# Designing a minibinder against CheW

The target is the chemotaxis protein CheW from Clostridiaceae.

Target sequence: MQIVVFQLGEEKYAIETSKVQGIEKMANITKVPRAHQSIKGLINLRGSIISVIDPYEILGISAKERLSENIIIIDIESEILGIIVDKVAEVVEIENHHIKNVSISKGSEDLYIKGTINMGDHLVTLINIEALLNIEV

Starting binder sequence: SLRREIRELFEMQRYAVEMIREALAAGGEVDEGDEEAIVNRALPLFSDEEGYDALLDAYRRSRQ

The two are predicted to dock like this:
């Protein structure tokens, strides 16, 4: 399978490219009053209005400084949205046997993790993006 | 849920775009080939609390 690897804080995450329509540079974001705390706002992507979300809130990540350089455009059940990430690191092909599956135990955060991938010098967390977006927050 | 809010925002955006398109047509100025300009006029409607509340109220009434 092919994955997009991106950085949030000191950690690296990935989503499957089957869900990705594109990778954009950061754009001007129009804030929406009283929106869900994970909704950063709206962008104009070539004549389309796209909602953009901040995965730090959903994943519970804390960082002293946020470097928001990229927006990953995803398509989930015909809904297009953007995910703000610190940086897209790479797009790579991986084999399924390299994915160490995570057993669902307790804790809501385990519902959106598909597994981990050992890249040799670092680990990448593979995210179930559909599950992440369905979390009650 | 987060996904429900994203869907509502999307529908409100479409409503706002149509409002602006209709206003341009009524004023005798039609710029049908410039969707990006229309969207840029619609986006500020979401950033002002009074404008946002009015837009949200109008959108919800239009669904009745």
């Amino acid at each position: 399978m092919q994955i997009v690897v991106f950085q949030l804080g000191e950690e690296k995450y990935a989503i499957e490219t089957s869900k990705v329509q594109g990778i954009e540079k950061m754009a001007n974001i129009t804030k929406v009053p009283r929106a869900h705390q994970s909704i950063k706002g709206l962008i104009n992507l070539r004549g389309s209005i796209i909602s953009v979300i901040d995965p730090y809130e959903i994943l519970g990540i804390s960082a002293k400084e946020r470097l928001s350089e990229n927006i990953i455009i995803i398509d989930i059940e015909s809904e297009i949205l953007g995910i703000i990430v610190d940086k897209v690191a790479e797009v790579v092909e991986i084999e399924n046997h390299h994915i160490k599956n995570v057993s669902i135990s307790k804790g809501s955060e385990d519902l959106y993790i598909k597994g981990t991938i050992n890249m040799g010098d670092h680990l990448v967390t593979l995210i179930n993006i559909e599950a992440l977006l369905n979390i009650e927050v | 849920s987060l996904r429900r809010e994203i869907r509502e925002l999307f529908e409100m955006q479409r409503y706002a775009v149509e409002m602006i398109r209709e206003a341009l047509a009524a004023g005798g100025e039609v710029d049908e080939g410039d969707e990006e300009a229309i969207v840029n006029r619609a986006l500020p409607l979401f950033s002002d609390e009074e404008g946002y509340d009015a837009l949200l109220d109008a959108y919800r009434r239009s669904r009745q």

Every structure and effect on binding here is a computed prediction, presumably a reasonable guess, and none has been measured.

## The first helix and its neighbors

Q: With R14K and V17K in its first helix, would the starting binder hold the target more firmly?

A: Yes, far more firmly in the prediction. Binder V17 only grazes target I49, whereas K17 rests against it and donates a hydrogen bond to the backbone of target G47. Position 14 has no steady contact before or after, so K17 is the likelier contributor, although the changes are not separated. This mutant becomes the template, the design on which further changes are made.

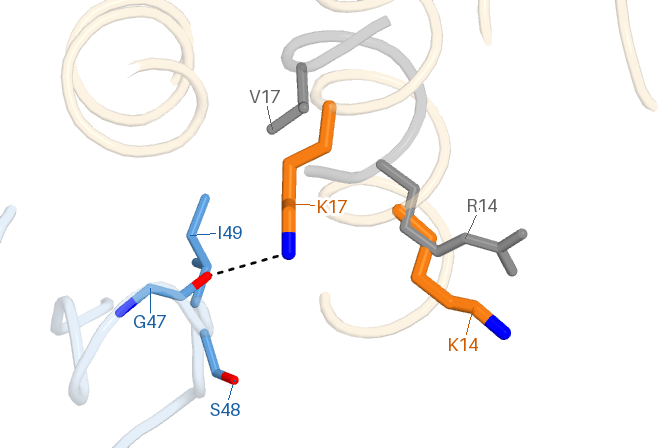
V17K and R14K with target G47, S48 and I49, showing old side chains in gray, new ones in orange and target residues in blue. Dashes in these pictures mark polar contacts in a single prediction; the text goes by what most predictions agree on, which may be fewer bonds.

Q: Do F10R in the first helix and S47G in the second build on the template or undermine it?

A: They undermine its predicted binding, and the template stays. Binder position 10 trades packing against target E79 for a salt bridge, while binder R3 loses its own bridge to E79. Position 47 remains barely in contact. The arginines may compete for one carboxylate, or glycine may loosen the helix.

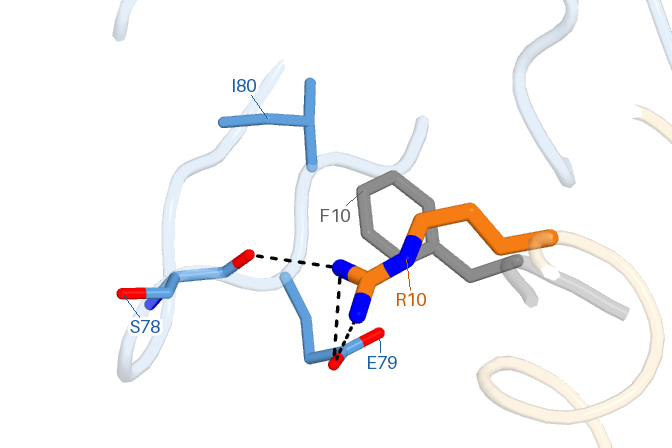
F10R with target S78, E79 and I80.

## The second and third helices

Q: How do L43M in the second helix and Y52Q in the third rate as changes to binding?

A: Harmful, the model suggests, so neither is kept. Binder L43 packs against target L42, N44 and I49; methionine gives up N44 and adds T30 and I43. Binder Y52 lies against target V32 and P33, while glutamine moves to R34. Leaving that nonpolar pair may be part of the cost.

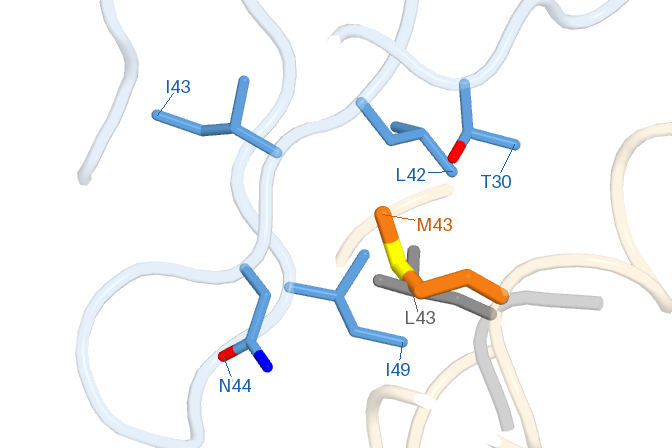
L43M with target T30, L42, I43, N44 and I49.

Q: What effect do L43I and the third-helix change D53V have on affinity?

A: Predicted affinity decreases, and the template stands. Isoleucine, which branches closer to the backbone than leucine, gains target T30 but loses L42. Valine only brushes target R34, where binder D53 forms a salt bridge. Either loss could matter.

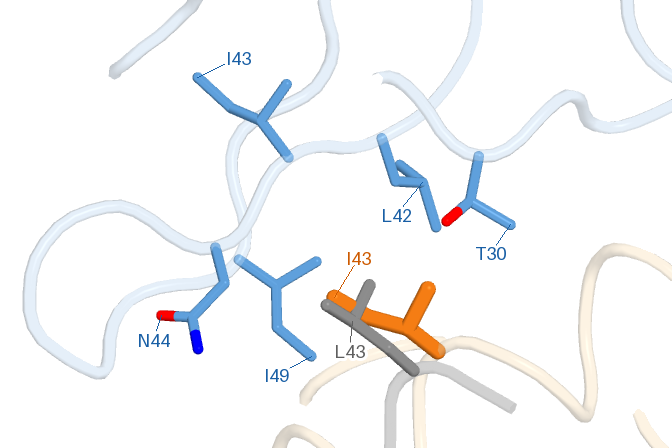
L43I with target T30, L42, I43, N44 and I49.

Q: What should we expect S47Y and D53F to do to binding strength, if anything?

A: Weaken it greatly, by prediction, so both are dropped. Tyrosine turns binder S47's glancing contact with target T30 into packing, and phenylalanine leans on target R34 in place of the salt bridge. Aromatic bulk may be a poor substitute for charge there, though the tyrosine could also be responsible.

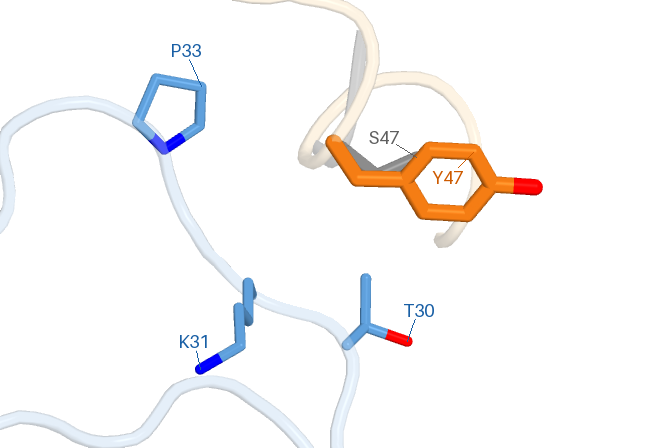
S47Y with target T30, K31 and P33.

Q: Had the template carried D48T in the loop and E49D in the third helix, would it hold on more firmly?

A: Yes, more firmly as modelled, and this mutant becomes the template. Binder E49 rests on target P33, whereas the shorter D49 forms a salt bridge with target R34, perhaps because its charge is better placed. Position 48 has no steady contact either way. First-helix contacts also shift, so the gain cannot be assigned to the bridge alone.

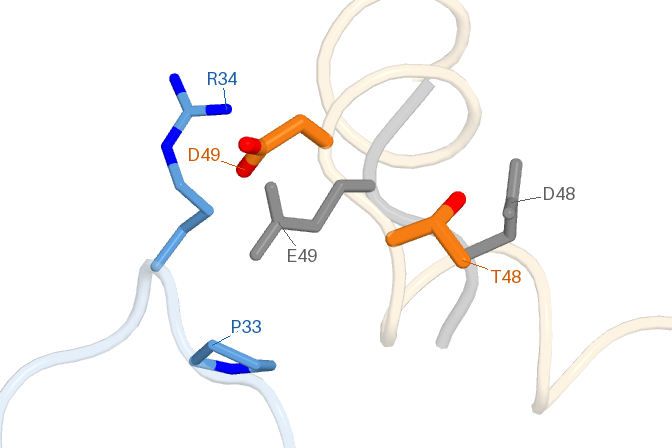
E49D and D48T with target P33 and R34.

## The target's strands

Q: Do K17M and L43F build on the template or undermine it?

A: They badly undermine predicted binding and are discarded. In the template, binder K17 bonds to the backbone of target G47, and binder L43 fits against target T30, L42 and I49. The model cannot place the mutant reliably, so its contacts are unknown. Methionine cannot supply lysine's hydrogen bond, and phenylalanine may be too bulky.

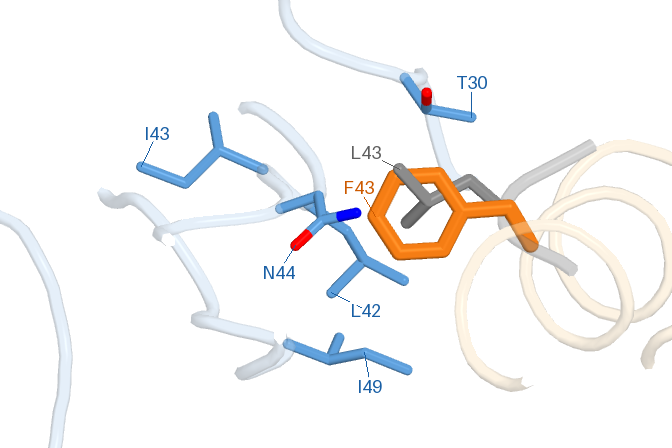
L43F with target T30, L42, I43, N44 and I49.

Q: How does R7N, in the first helix, rate as a change to binding?

A: Neutral in the prediction, and the template keeps R7. Arginine forms a salt bridge with target E79, which the shorter, uncharged asparagine hardly reaches. That bridge seems dispensable, possibly because binder R3 also pairs with E79.

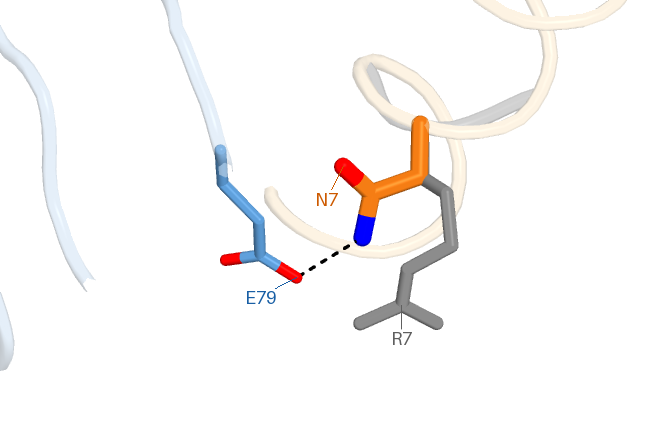
R7N with target E79.

Q: How does Q13M, in the first helix, affect affinity?

A: Computed affinity decreases, so Q13 stays. Glutamine both packs against target I49 and hydrogen-bonds to its backbone. Methionine is similar in length but keeps only the packing, and binder K17 also loses its bond to target G47. This stretch of backbone appears to favor polar partners.

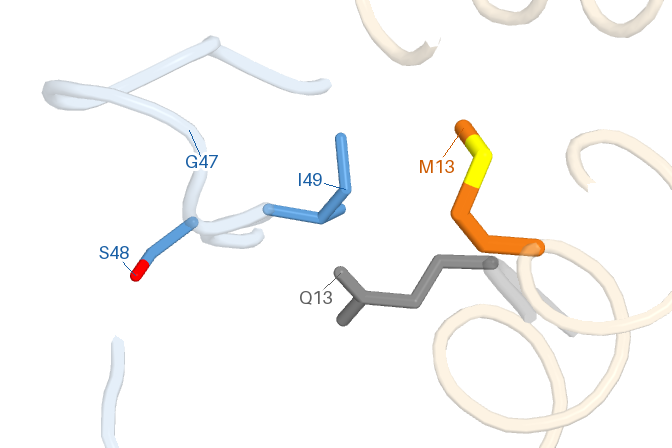
Q13M with target G47, S48 and I49.

Q: What would you expect Q13Y to do to binding strength?

A: Weaken it, according to the model, and the template is unchanged. Tyrosine retains the packing on target I49 but misses the backbone bond, and binder R3 loses its bridge to target E79. A polar group alone seems insufficient; it probably needs the reach and geometry of glutamine's amide.

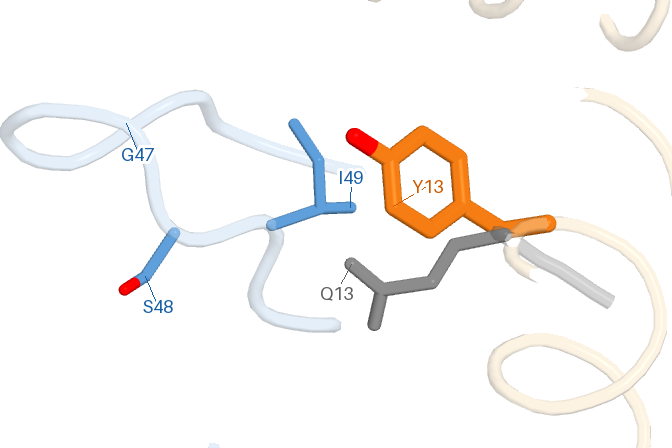
Q13Y with target G47, S48 and I49.

Q: With N40Q in the second helix, would the binder hold on more firmly?

A: No, it is predicted to hold about as firmly as before, and N40 stays. Both amides hydrogen-bond to target N44, so this position apparently has room for an extra methylene group.

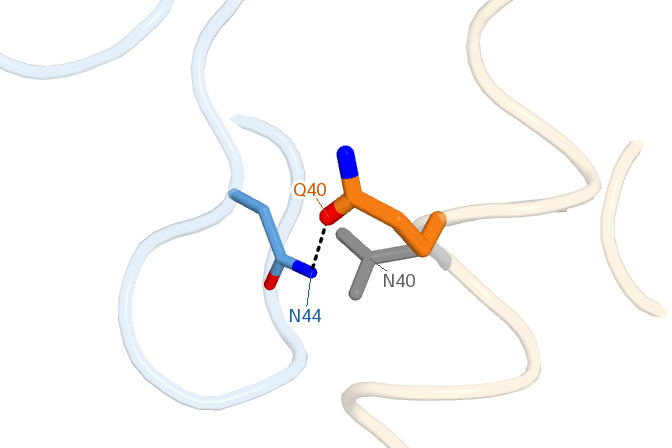
N40Q with target N44.

Q: Do K17L and the second-helix change F46L build on the template or undermine it?

A: They severely undermine modelled binding, and neither is retained. Leucine cannot reproduce binder K17's bond to target G47, and it offers less surface than binder F46, which covers target V32, L42 and I49. The mutant has no dependable docked position, so these explanations rest on chemistry alone.

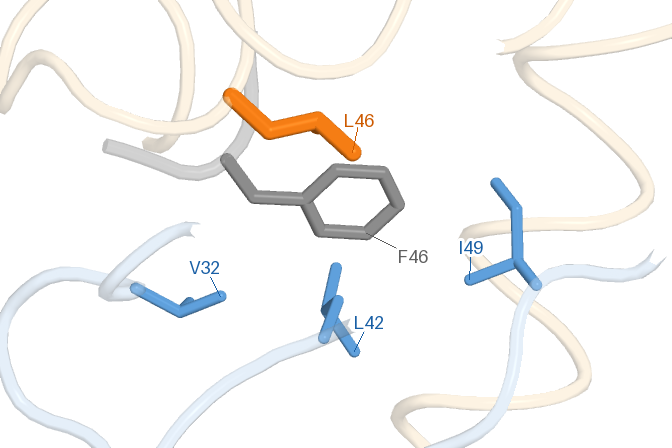
F46L with target V32, L42 and I49.

## The loop around target R34

Q: How does Y52L, in the third helix, rate as a change to binding?

A: Beneficial, the model suggests, and this mutant becomes the template. Binder Y52 lies against target V32 and R34, whereas leucine settles on V32 and P33. A compact nonpolar side chain may suit that valine and proline better. Elsewhere, binder L2 regains contact with target H36, while binder R3 lets go of target L133.

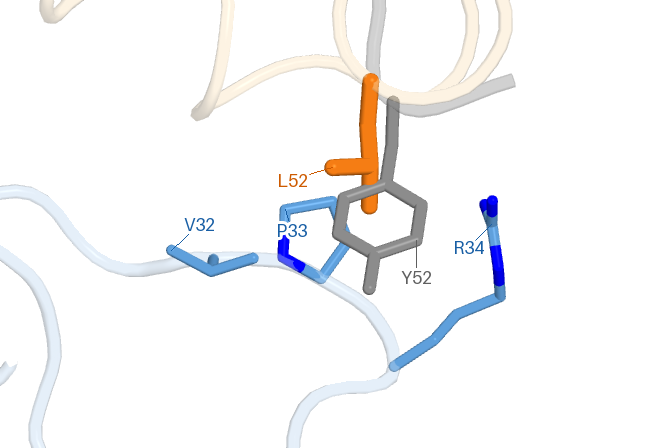
Y52L with target V32, P33 and R34.

Q: What effect do L2N and E5S, at the start of the first helix, have on affinity?

A: Predicted affinity falls sharply, so both are dropped. Binder L2 nestles against target H36, S38 and I39, while binder E5 packs against H36 and bonds to its backbone. In the mutant the whole binder shifts, with asparagine merely skimming target R34 and serine target I135. The original pair probably anchors this end of the helix.

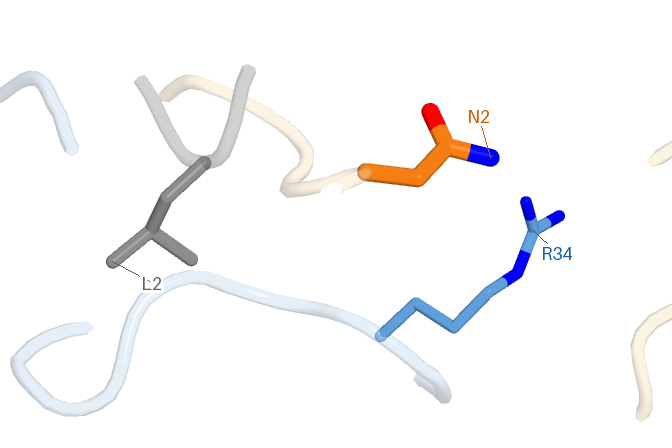
L2N with target R34, with the old binder laid onto the new pose.

Q: What should we expect K17Q and D49W to do to binding strength?

A: Weaken it greatly, by prediction, and the template stands. No trustworthy arrangement of the complex emerges. Tryptophan cannot replace binder D49's salt bridge to target R34, and glutamine may be too short to reach target G47 as lysine does. Their shares of the damage are unknown.

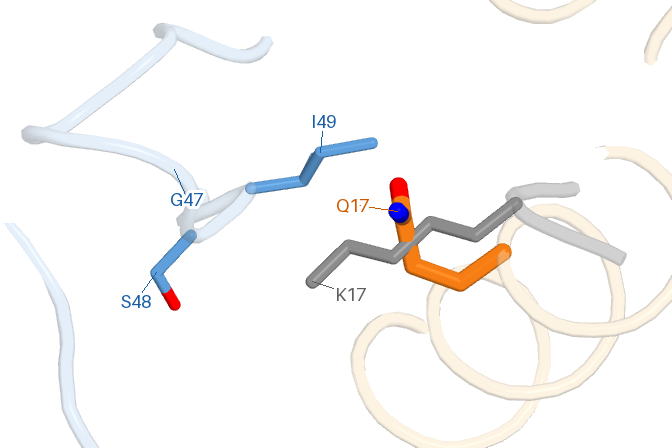
K17Q with target G47, S48 and I49, with the mutant laid onto the earlier design's pose.

## Target E79 and the binder's second helix

Q: Had the template carried R7E, would it hold the target more firmly?

A: No, less firmly as modelled, so R7 stays. The salt bridge to target E79 gives way to two neighboring negative charges, and binder R3 loses its bridge too. Since uncharged asparagine is tolerated here, repulsion is a likelier explanation than the missing arginine.

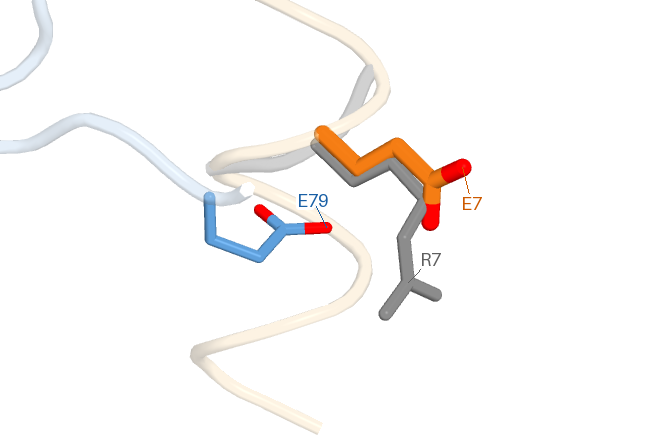
R7E with target E79.

Q: Does F46L on its own build on the template or undermine it?

A: It strongly undermines predicted binding and is not kept. Binder F46 spans target L42 and I49, but leucine reaches only L42. The first helix also repacks, with binder I6 leaving target S51 and L81. The broad ring seems to help seat the wider interface.

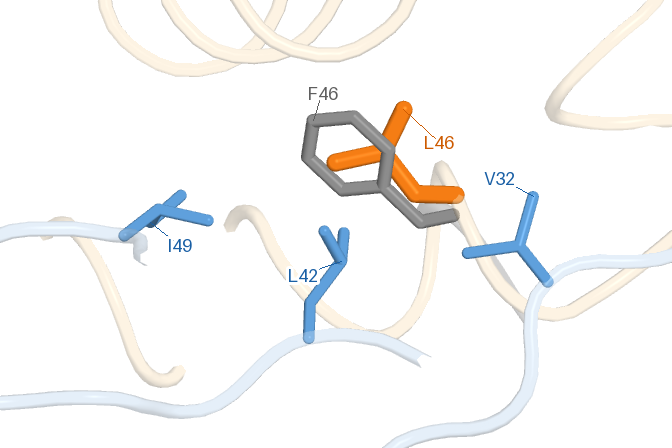
F46L with target V32, L42 and I49.

Q: How do K17T and the second-helix change E36K rate as changes to binding?

A: Very harmful in the prediction, so neither is carried forward. Threonine loses lysine's bond to target G47 and only grazes target I49. The backbone of binder E36 bonds to target N44, which K36 scarcely meets. Either lost hydrogen bond could contribute.

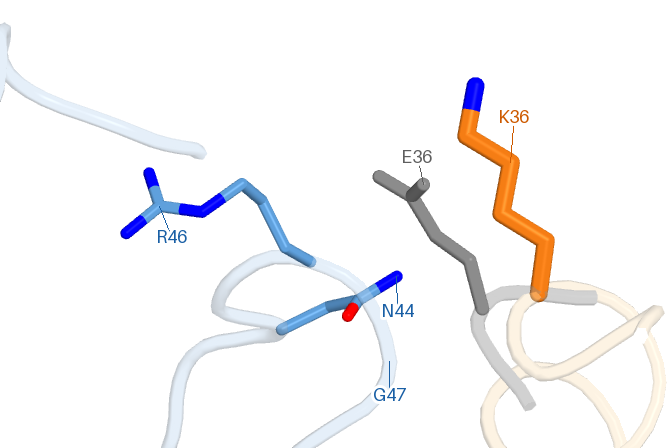
E36K with target N44, R46 and G47.

Q: How does F46V affect affinity?

A: Computed affinity drops steeply, and F46 stays. Where the ring packs against target L42 and I49, valine makes only faint contact with target K31, V32, P33 and L42. Binder Q13 also loses its backbone bond to target I49. As with leucine, being nonpolar seems inadequate without the ring's size and shape.

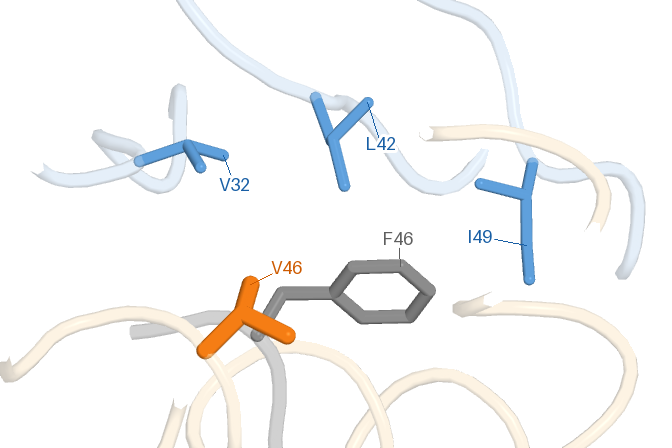
F46V with target V32, L42 and I49.

## The whole interface

The best design overall is the Y52L mutant, which also carries R14K, V17K, D48T and E49D. It is predicted to bind far better than the starting binder, with a confidently modelled interface.

Final binder sequence: SLRREIRELFEMQKYAKEMIREALAAGGEVDEGDEEAIVNRALPLFSTDEGLDALLDAYRRSRQ

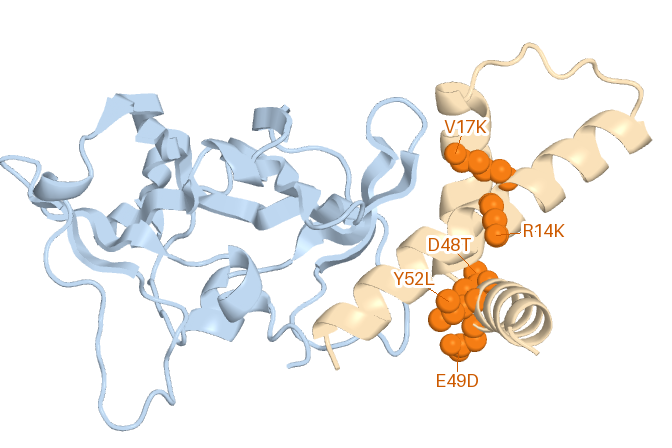
The final complex, with the target in pale blue, the binder in pale orange and side chains that differ from the start as orange spheres.

The predictions favor a closely fitted nonpolar center over target L42 and I49. Binder F46 has the clearest support, since both smaller replacements are very costly. Leucine looks suitable at binder position 43, though its alternatives all come with a second change. At binder position 52, leucine is preferred to tyrosine beside target V32 and P33.

Next to that center, the predictions favor hydrogen bonds to the target's backbone, from binder Q13 to target I49 and from binder K17 to target G47. The case for lysine is consistent but rests on paired changes. Either amide serves at binder position 40, facing target N44.

At the edges, they favor keeping binder L2 and E5 together against target H36, and acidic binder D49 and D53 near target R34, again on paired evidence. Binder position 7 accepts arginine or neutral asparagine. The changes to avoid are placing a negative charge beside target E79, shrinking binder F46, and trading the backbone hydrogen bonds or the bridges to target R34 for packing alone.